Nanobody variants against a carboxymuconolactone decarboxylase-like domain-containing protein

Target sequence: MNCQDIEKIGKIQSDRKTANEFYSKNSEVYRSFVSMERKTYSNGELEKRYKEMIAIGISIIINCESCLEWHIKEALRSGASEKQIIEAIEVGIEMGGGPATVSARFAMKVLKYYQQKA

Starting nanobody, numbered sequentially along the chain: EVQLVESGGRLVRTGGSLRLSCAASGRIDDDFFFGWFRQAPGKEREVVAAILWSSGITWHADFVKGRFTISRDNAKNTVYLQMNSLKPEDTAVYYCAANEYATLSPEKYDYWGQGTQVTVSS

Predicted complex (target, then binder):
């Protein structure tokens, strides 16, 4: 990966950490959102990895790069394969058309960032 | 808190090889990003290579391309820099550093080792 890609991913990570700390201290509404998020992505009738992959497809449509970085990581850590995540991205591209392919370019970089090396 | 201790720096001849080690202690999360940096006399500290602790994805500076390889051993809490085909211009103090998020900028790293001297003679 080139240096610009690493720095962009790092900035997404650092901004999220800073914002989560600030709003968790200062907003009851935000703490309620965090609680809702935790419940949403818990194992249920759909396992967490499938819910994360649904979120990846939605993130492609809404062009949310921070969401893509988070949900791709969470999908991988909950047992989704790279091929499964590519299929989730494909659903987003089909529903979103040409503009969704731009979001998919960043999703590819996030996959490469988290891809295990031998 | 993370503590970092470099080792392995010594005098080597041009064309030689050397492996640096960085022993990490404390809590190392999966998202920790490690880097090797170097500082020659009168020069600014510069990034040599970096690695994500969990995935092992790496980055190497162009000036070390094909000669240096960063790696890690999660079981030993250790990061390595394999240095091959060493040149006199590689002479510097080498530092191990760690950060909670990805970066290649030395000023953004929170944790630093003491440094280990590498000297490459003609």
């Amino acid at each position: 990966m080139n240096c610009q890609d690493i720095e962009k991913i790092g900035k997404i990570q650092s901004d999220r950490k800073t914002a989560n700390e600030f709003y968790s201290k200062n907003s009851e509404v935000y703490r309620s959102f965090v609680s809702m998020e935790r419940k949403t992505y818990s194992n249920g009738e759909l396992e967490k990895r499938y819910k994360e992959m649904i979120a990846i497809g939605i993130s492609i449509i809404i062009n949310c790069e921070s969401c893509l970085e988070w949900h791709i990581k969470e999908a991988l850590r909950s047992g989704a394969s790279e091929k499964q995540i590519i299929e989730a991205i494909e659903v987003g591209i089909e529903m979103g058309g040409g503009p969704a392919t731009v979001s998919a370019r960043f999703a590819m970089k996030v996959l490469k960032y988290y891809q295990q090396k031998a | 808190e993370v503590q970092l201790v470099e080792s392995g720096g010594r005098l080597v001849r041009t064309g030689g090889s050397l492996r640096l080690s960085c022993a990490a202690s404390g809590r190392i999360d999966d998202d920790f990003f490690f880097g090797w940096f170097r500082q020659a006399p009168g020069k600014e500290r510069e990034v040599v290579a970096a690695i994500l602790w969990s995935s092992g994805i790496t980055w190497h500076a162009d000036f070390v391309k094909g000669r240096f390889t960063i790696s890690r051993d999660n079981a030993k809490n250790t990061v390595y820099l394999q240095m091959n085909s060493l040149k006199p211009e590689d002479t510097a103090v080498y530092y191990c550093a760690a950060n909670e998020y990805a970066t290649l900028s030395p000023e953004k790293y929170d944790y630093w080792g003491q440094g280990t001297q590498v000297t490459v003679s003609s």

All structures and outcomes here are computed rather than measured, so read each binding effect as a prediction.

1. The starting nanobody is the first template, the design to beat. Its Ala102 rests on target Tyr113 and hydrogen-bonds through its backbone to target Gln13, while its Thr103 hydrogen-bonds to target Glu7. If we introduce A102E/T103H, should we expect improvement? Result: No, expect a steep decline. No reliable complex emerges, perhaps because there is little room for larger side chains.

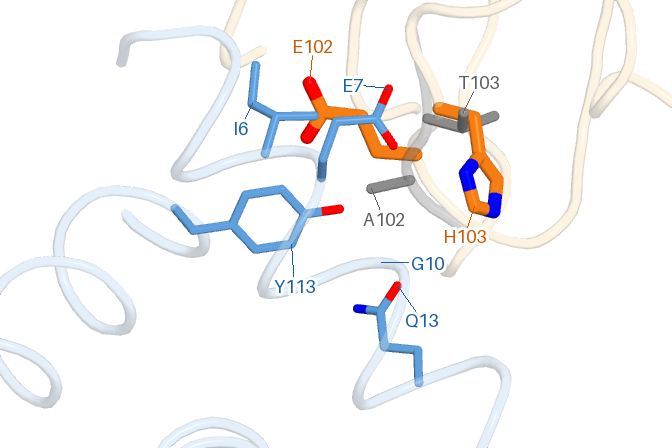
A102E/T103H laid onto the template's pose near target Glu7, Gln13 and Tyr113, with old side chains gray, new ones orange and target residues blue. The close-ups each come from a single predicted structure, whose polar contacts are dashed; the text goes by what most predictions agree on, which may be fewer bonds.

2. Binder Ser55 hydrogen-bonds to the backbone of target Tyr113 and touches Tyr114; binder Ile57 lies against target Tyr113. Would you keep S55V/I57F or drop it? Result: Keep it; predicted binding improves, and this becomes the template. Val55 stays on target Tyr114, Phe57 reaches target Met1, Ile6, Tyr113 and Gln116, and binder Thr58 gains a hydrogen bond to that glutamine. Broader packing probably outweighs the lost serine bond, though neither swap is tested alone.

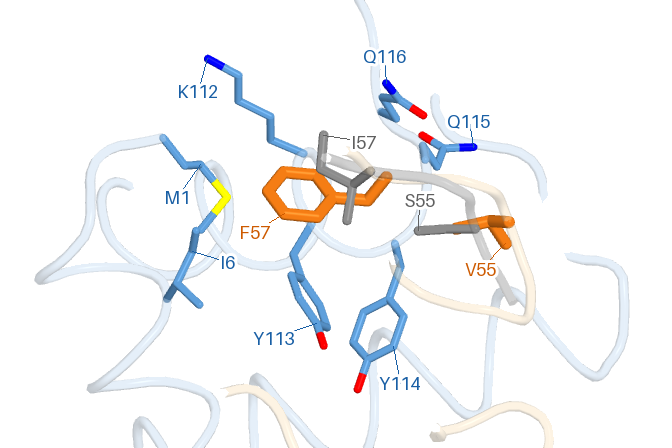
S55V/I57F with target Met1, Ile6, Tyr113, Tyr114 and Gln116.

3. Binder Asp31 forms salt bridges with target Lys73 and Arg77, and binder Phe33 sits against target Ile6 and Tyr113. Which way does predicted affinity move with D31W/F33W? Result: Sharply downward. The binder finds no convincing placement, suggesting that one or both bulky indole rings fit poorly.

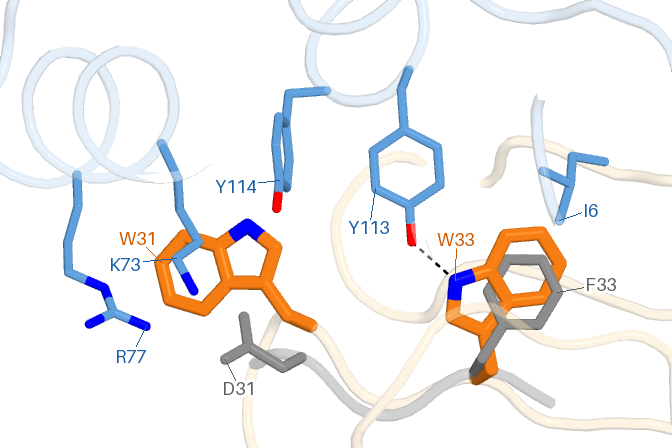
D31W/F33W with target Ile6, Lys73, Arg77 and Tyr113.

4. Binder Gly56 grazes target Gln116. Binder Leu104 nestles against target Cys3 and Ile6, its backbone hydrogen-bonded to Glu7. In the model, does G56K/L104P tighten or loosen the complex? Result: It loosens it greatly, leaving no dependable arrangement. Proline has no backbone NH to offer the glutamate, a plausible cause, although the lysine may contribute.

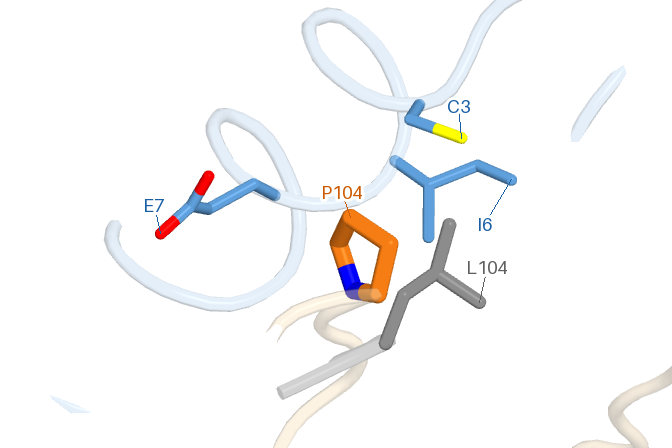
L104P with target Cys3, Ile6 and Glu7.

5. Binder Phe57 contacts target Met1, Ile6, Tyr113 and Gln116, while binder Leu104 covers target Cys3 and Ile6. Is it true that F57Y/L104I leaves binding unaffected? Result: No, predicted binding drops steeply, and the placement becomes uncertain. Both swaps look conservative, but an added hydroxyl or a branch nearer the backbone may disturb close nonpolar packing.

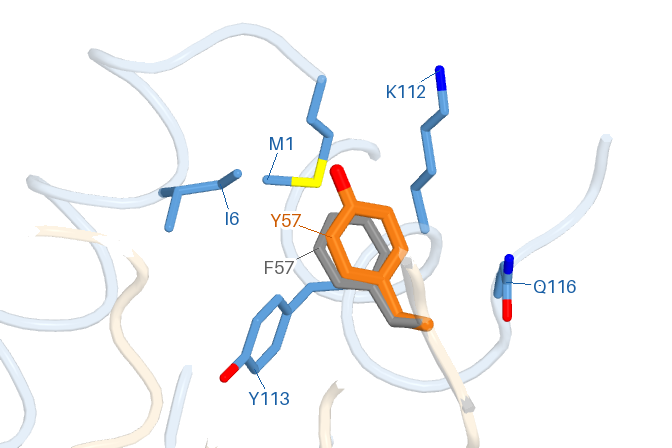
F57Y laid onto the template's pose near target Met1, Ile6 and Tyr113.

6. Binder Phe33 meets target Ile6 and Tyr113, and binder Leu52 leans on target Tyr113 and Tyr114. Is F33L/L52I deleterious to binding? Result: Yes, severely so in the prediction, which yields no trustworthy complex. Both replacements are hydrophobic, so shape probably matters as well as greasiness.

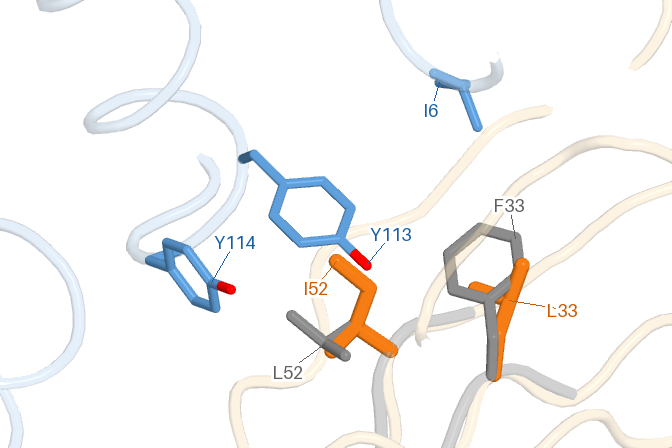
F33L/L52I laid onto the template's pose near target Ile6, Tyr113 and Tyr114.

7. Binder Tyr101 lies along a target helix at Gly10, Gln13 and Ser14; binder Thr103 hydrogen-bonds to target Glu7. Should we expect Y101D/T103N to improve the binder? Result: No, expect a decline. Asp101 touches target Gln13 and Ser14 and takes over the salt bridge to target Lys17 from binder Glu100, which now makes a backbone hydrogen bond there. Asn103 only brushes the target, whose Glu7 also loses its backbone bond with binder Ser105 and salt bridge with binder Lys108. Those losses may outweigh the new pairing.

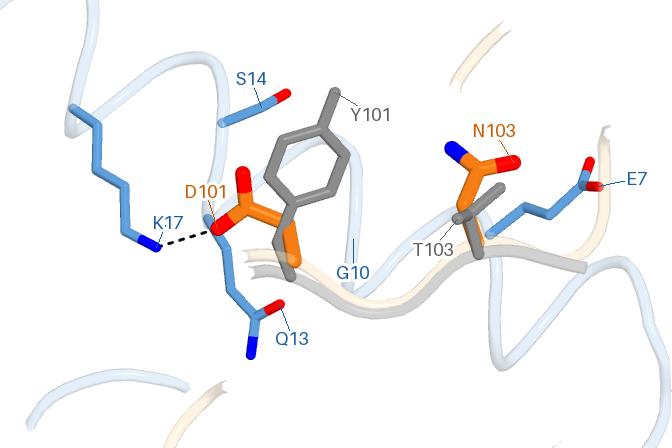
Y101D/T103N with target Glu7, Gln13, Ser14 and Lys17.

8. Binder Thr58 hydrogen-bonds to target Gln116, and binder Leu104 engages target Cys3, Ile6 and Glu7. Would you keep T58Y/L104M or drop it? Result: Drop it; predicted binding suffers. Met104 preserves the leucine's contacts, while Tyr58 trades the hydrogen bond for packing against target Lys117 and Ala118. That trade or methionine's flexibility could be the cost.

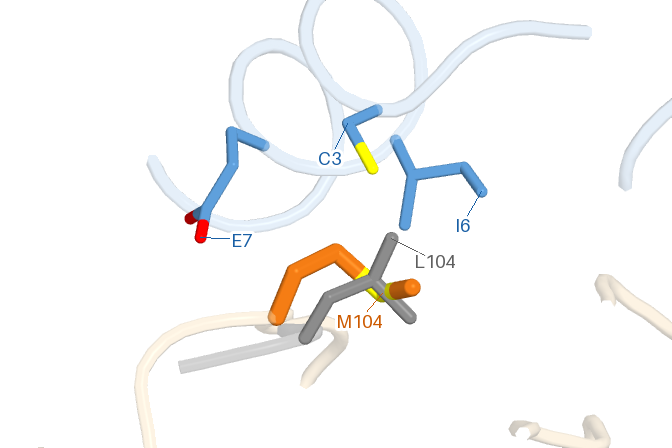
L104M with target Cys3, Ile6 and Glu7.

9. The ring of binder Phe33 presses against target Ile6 and Tyr113. Which way does predicted affinity move with F33M? Result: Far downward, with no well-defined complex. This lone swap shows that the position matters; a flexible chain apparently cannot replace the flat aromatic surface.

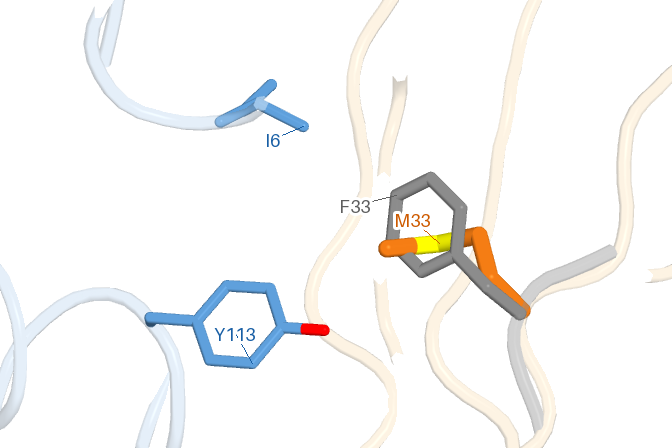
F33M laid onto the template's pose near target Ile6 and Tyr113.

10. Binder Asp31 pairs with target Lys73 and Arg77, and binder Phe57 spans target Met1, Ile6, Tyr113 and Gln116. Does D31N/F57L tighten or loosen the modelled complex? Result: It loosens it drastically, and no contacts can be trusted. A charge and a ring disappear together, so their effects cannot be separated.

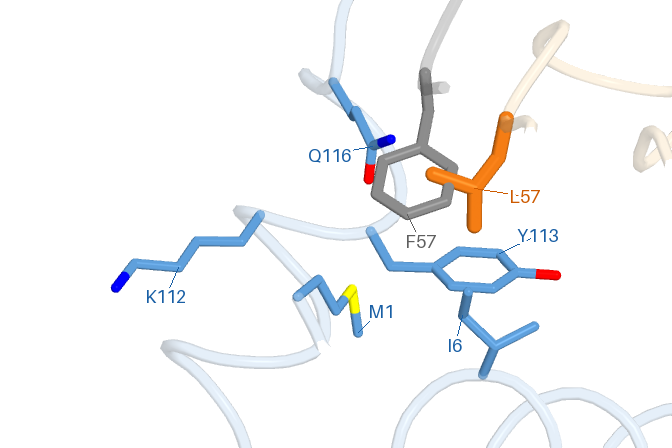
F57L with target Met1, Ile6, Tyr113 and Gln116.

11. Binder Asp31 bridges target Lys73 and Arg77, while binder Thr58 hydrogen-bonds to target Gln116. Is it true that D31Q/T58H leaves binding unaffected? Result: Yes, predicted binding is essentially unchanged, and the template stays. Gln31 hydrogen-bonds to target Lys73, His58 touches target Lys117 and Ala118, and binder Glu100 settles against target Lys17. Binder Asp30 picks up the salt bridge to target Arg77, which probably compensates for the missing charge.

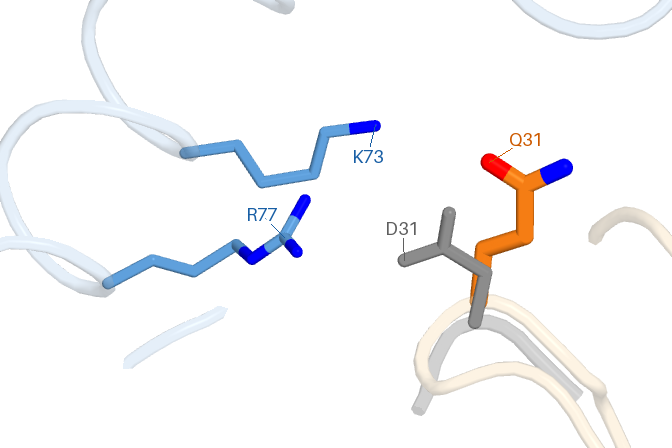
D31Q with target Lys73 and Arg77.

12. Binder Ser105 hydrogen-bonds to target Glu7 through both backbone and side chain. Is S105K deleterious to binding? Result: No, it is predicted to be advantageous, and this design becomes the template. Lys105 lies against the glutamate without either bond. The contacts do not explain the gain, though attraction between opposite charges may help even without a salt bridge.

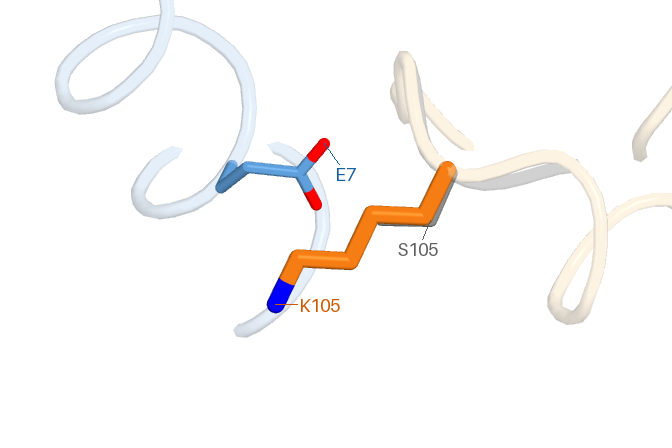
S105K with target Glu7.

13. Binder Phe33 and Leu52 share target Tyr113, and touch target Ile6 and Tyr114 respectively. If we introduce F33E/L52I, should we expect improvement? Result: No, expect a large decline, with no credible docking. Burying a carboxylate against nonpolar surface is probably costly, though Ile52 may share the blame.

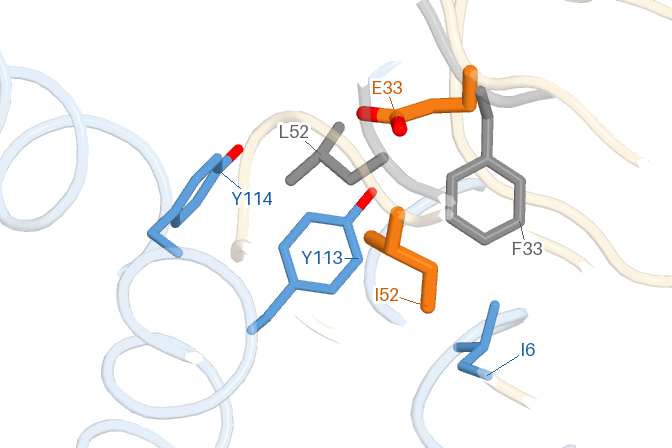
F33E/L52I laid onto the template's pose near target Ile6, Tyr113 and Tyr114.

14. Binder Tyr101 covers target Gly10, Gln13 and Ser14. Would you keep Y101N or drop it? Result: Drop it; predicted binding suffers badly, and the binder has no settled position. Asparagine likely covers too little of the helix, and cannot form the salt bridge that aspartate makes in design 7.

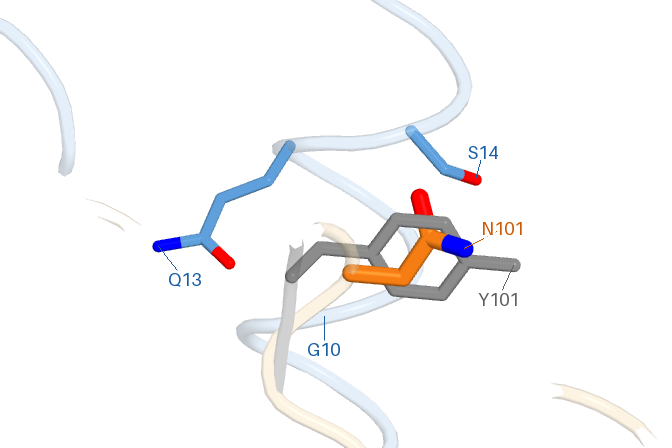
Y101N laid onto the template's pose near target Gly10, Gln13 and Ser14.

15. Binder Phe33 and Phe57 both contact target Ile6 and Tyr113. Phe57 also touches target Met1 and Gln116, with a backbone-to-backbone hydrogen bond to the latter in this template. Which way does predicted affinity move with F33Y/F57V? Result: Downward. Tyr33 retains both partners, whereas Val57 touches target Tyr113, Gln115 and Gln116 but loses Met1, Ile6 and the bond. Valine's shorter reach seems the likelier cause, though it is not isolated.

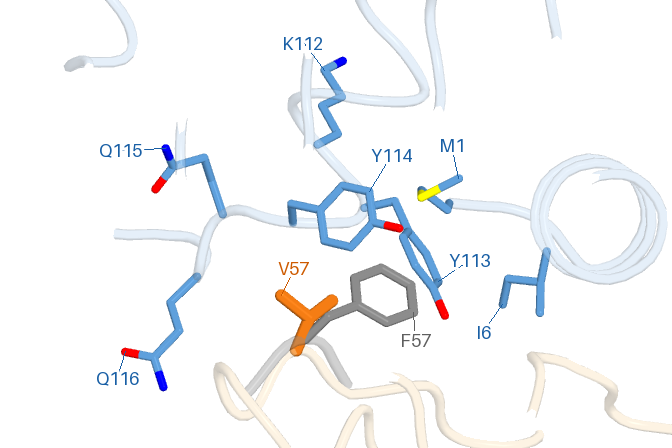
F57V with target Met1, Ile6, Tyr113, Gln115 and Gln116.

16. Binder Phe57 meets target Met1, Ile6, Tyr113 and Gln116; binder Tyr101 meets target Gly10, Gln13 and Ser14. In the model, does F57V/Y101D tighten or loosen the complex? Result: It loosens it severely, leaving no reliable geometry. Each swap appears earlier in a poorer design that still docks, so losing both rings may remove too much packing.

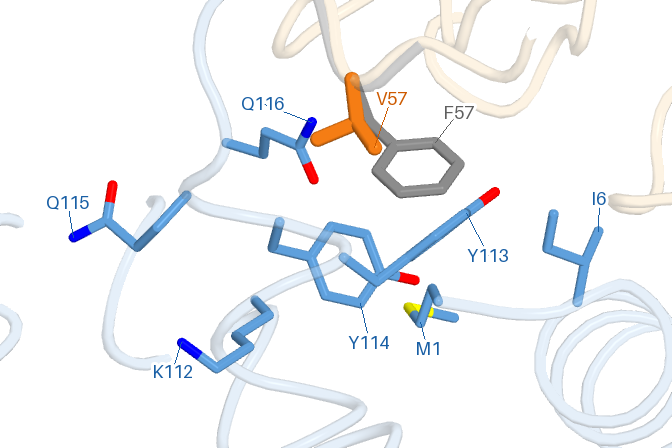
F57V laid onto the template's pose near target Met1, Ile6 and Tyr113.

17. Binder Leu52 rests on target Tyr113 and Tyr114, and binder Leu104 on target Cys3 and Ile6. Is it true that L52K/L104F leaves binding unaffected? Result: No, predicted binding falls sharply, without a convincing complex. A buried charge at 52, an oversized ring at 104, or both could be responsible.

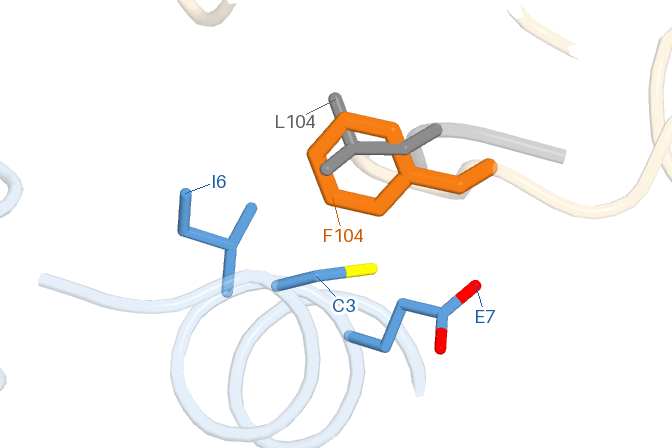
L104F with target Cys3, Ile6 and Glu7.

18. Binder Ser54 has no consistent target partner, and binder Glu100 forms a salt bridge with target Lys17. Is S54W/E100D deleterious to binding? Result: No, it is predicted to help, and both swaps are kept. Trp54 lies against target Leu76, Arg77 and Tyr114, while Asp100 holds target Lys17 by a backbone hydrogen bond instead. Binder Val55 gains target Gln115 and Gln116 as binder Phe57 gives up packing against the latter. The indole's added surface plausibly helps, but neither swap is tested alone.

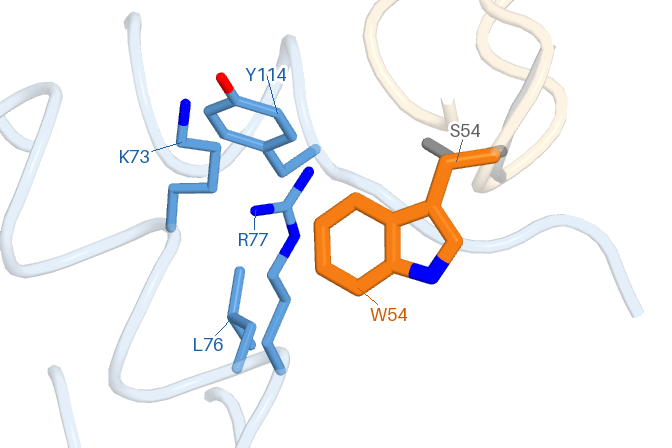
S54W with target Leu76, Arg77 and Tyr114.

The best design overall carries S54W/S55V/I57F/E100D/S105K and is predicted to bind far better than the start: EVQLVESGGRLVRTGGSLRLSCAASGRIDDDFFFGWFRQAPGKEREVVAAILWWVGFTWHADFVKGRFTISRDNAKNTVYLQMNSLKPEDTAVYYCAANDYATLKPEKYDYWGQGTQVTVSS

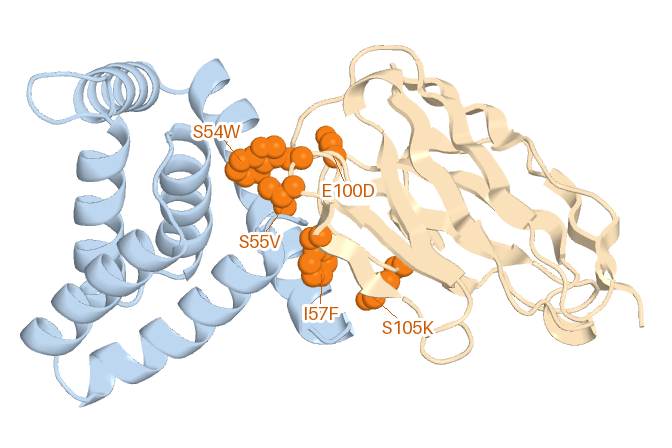
The whole final complex, target pale blue and binder pale orange, with side chains that differ from the start as orange spheres.

The predictions favor closely fitted nonpolar cover over target Ile6, Tyr113 and Tyr114 and their neighbors. On the binder, that means phenylalanine at 33 and 57, leucine at 52 and 104, and Trp54, Val55 and the unvaried Trp59. Along the target helix from Glu7 to Lys17, they favor a binder with aromatic Tyr101, small Ala102, hydrogen-bonding Thr103 and positive Lys105. Target Lys73 and Arg77 appear to want an acidic partner, supplied by binder Asp31 or in part by Asp30.

The predictions argue most directly against removing the binder's rings at 33 and 101. Paired swaps also caution against shrinking 57, reshaping either leucine, enlarging 102 and 103, or putting charge into the nonpolar patch.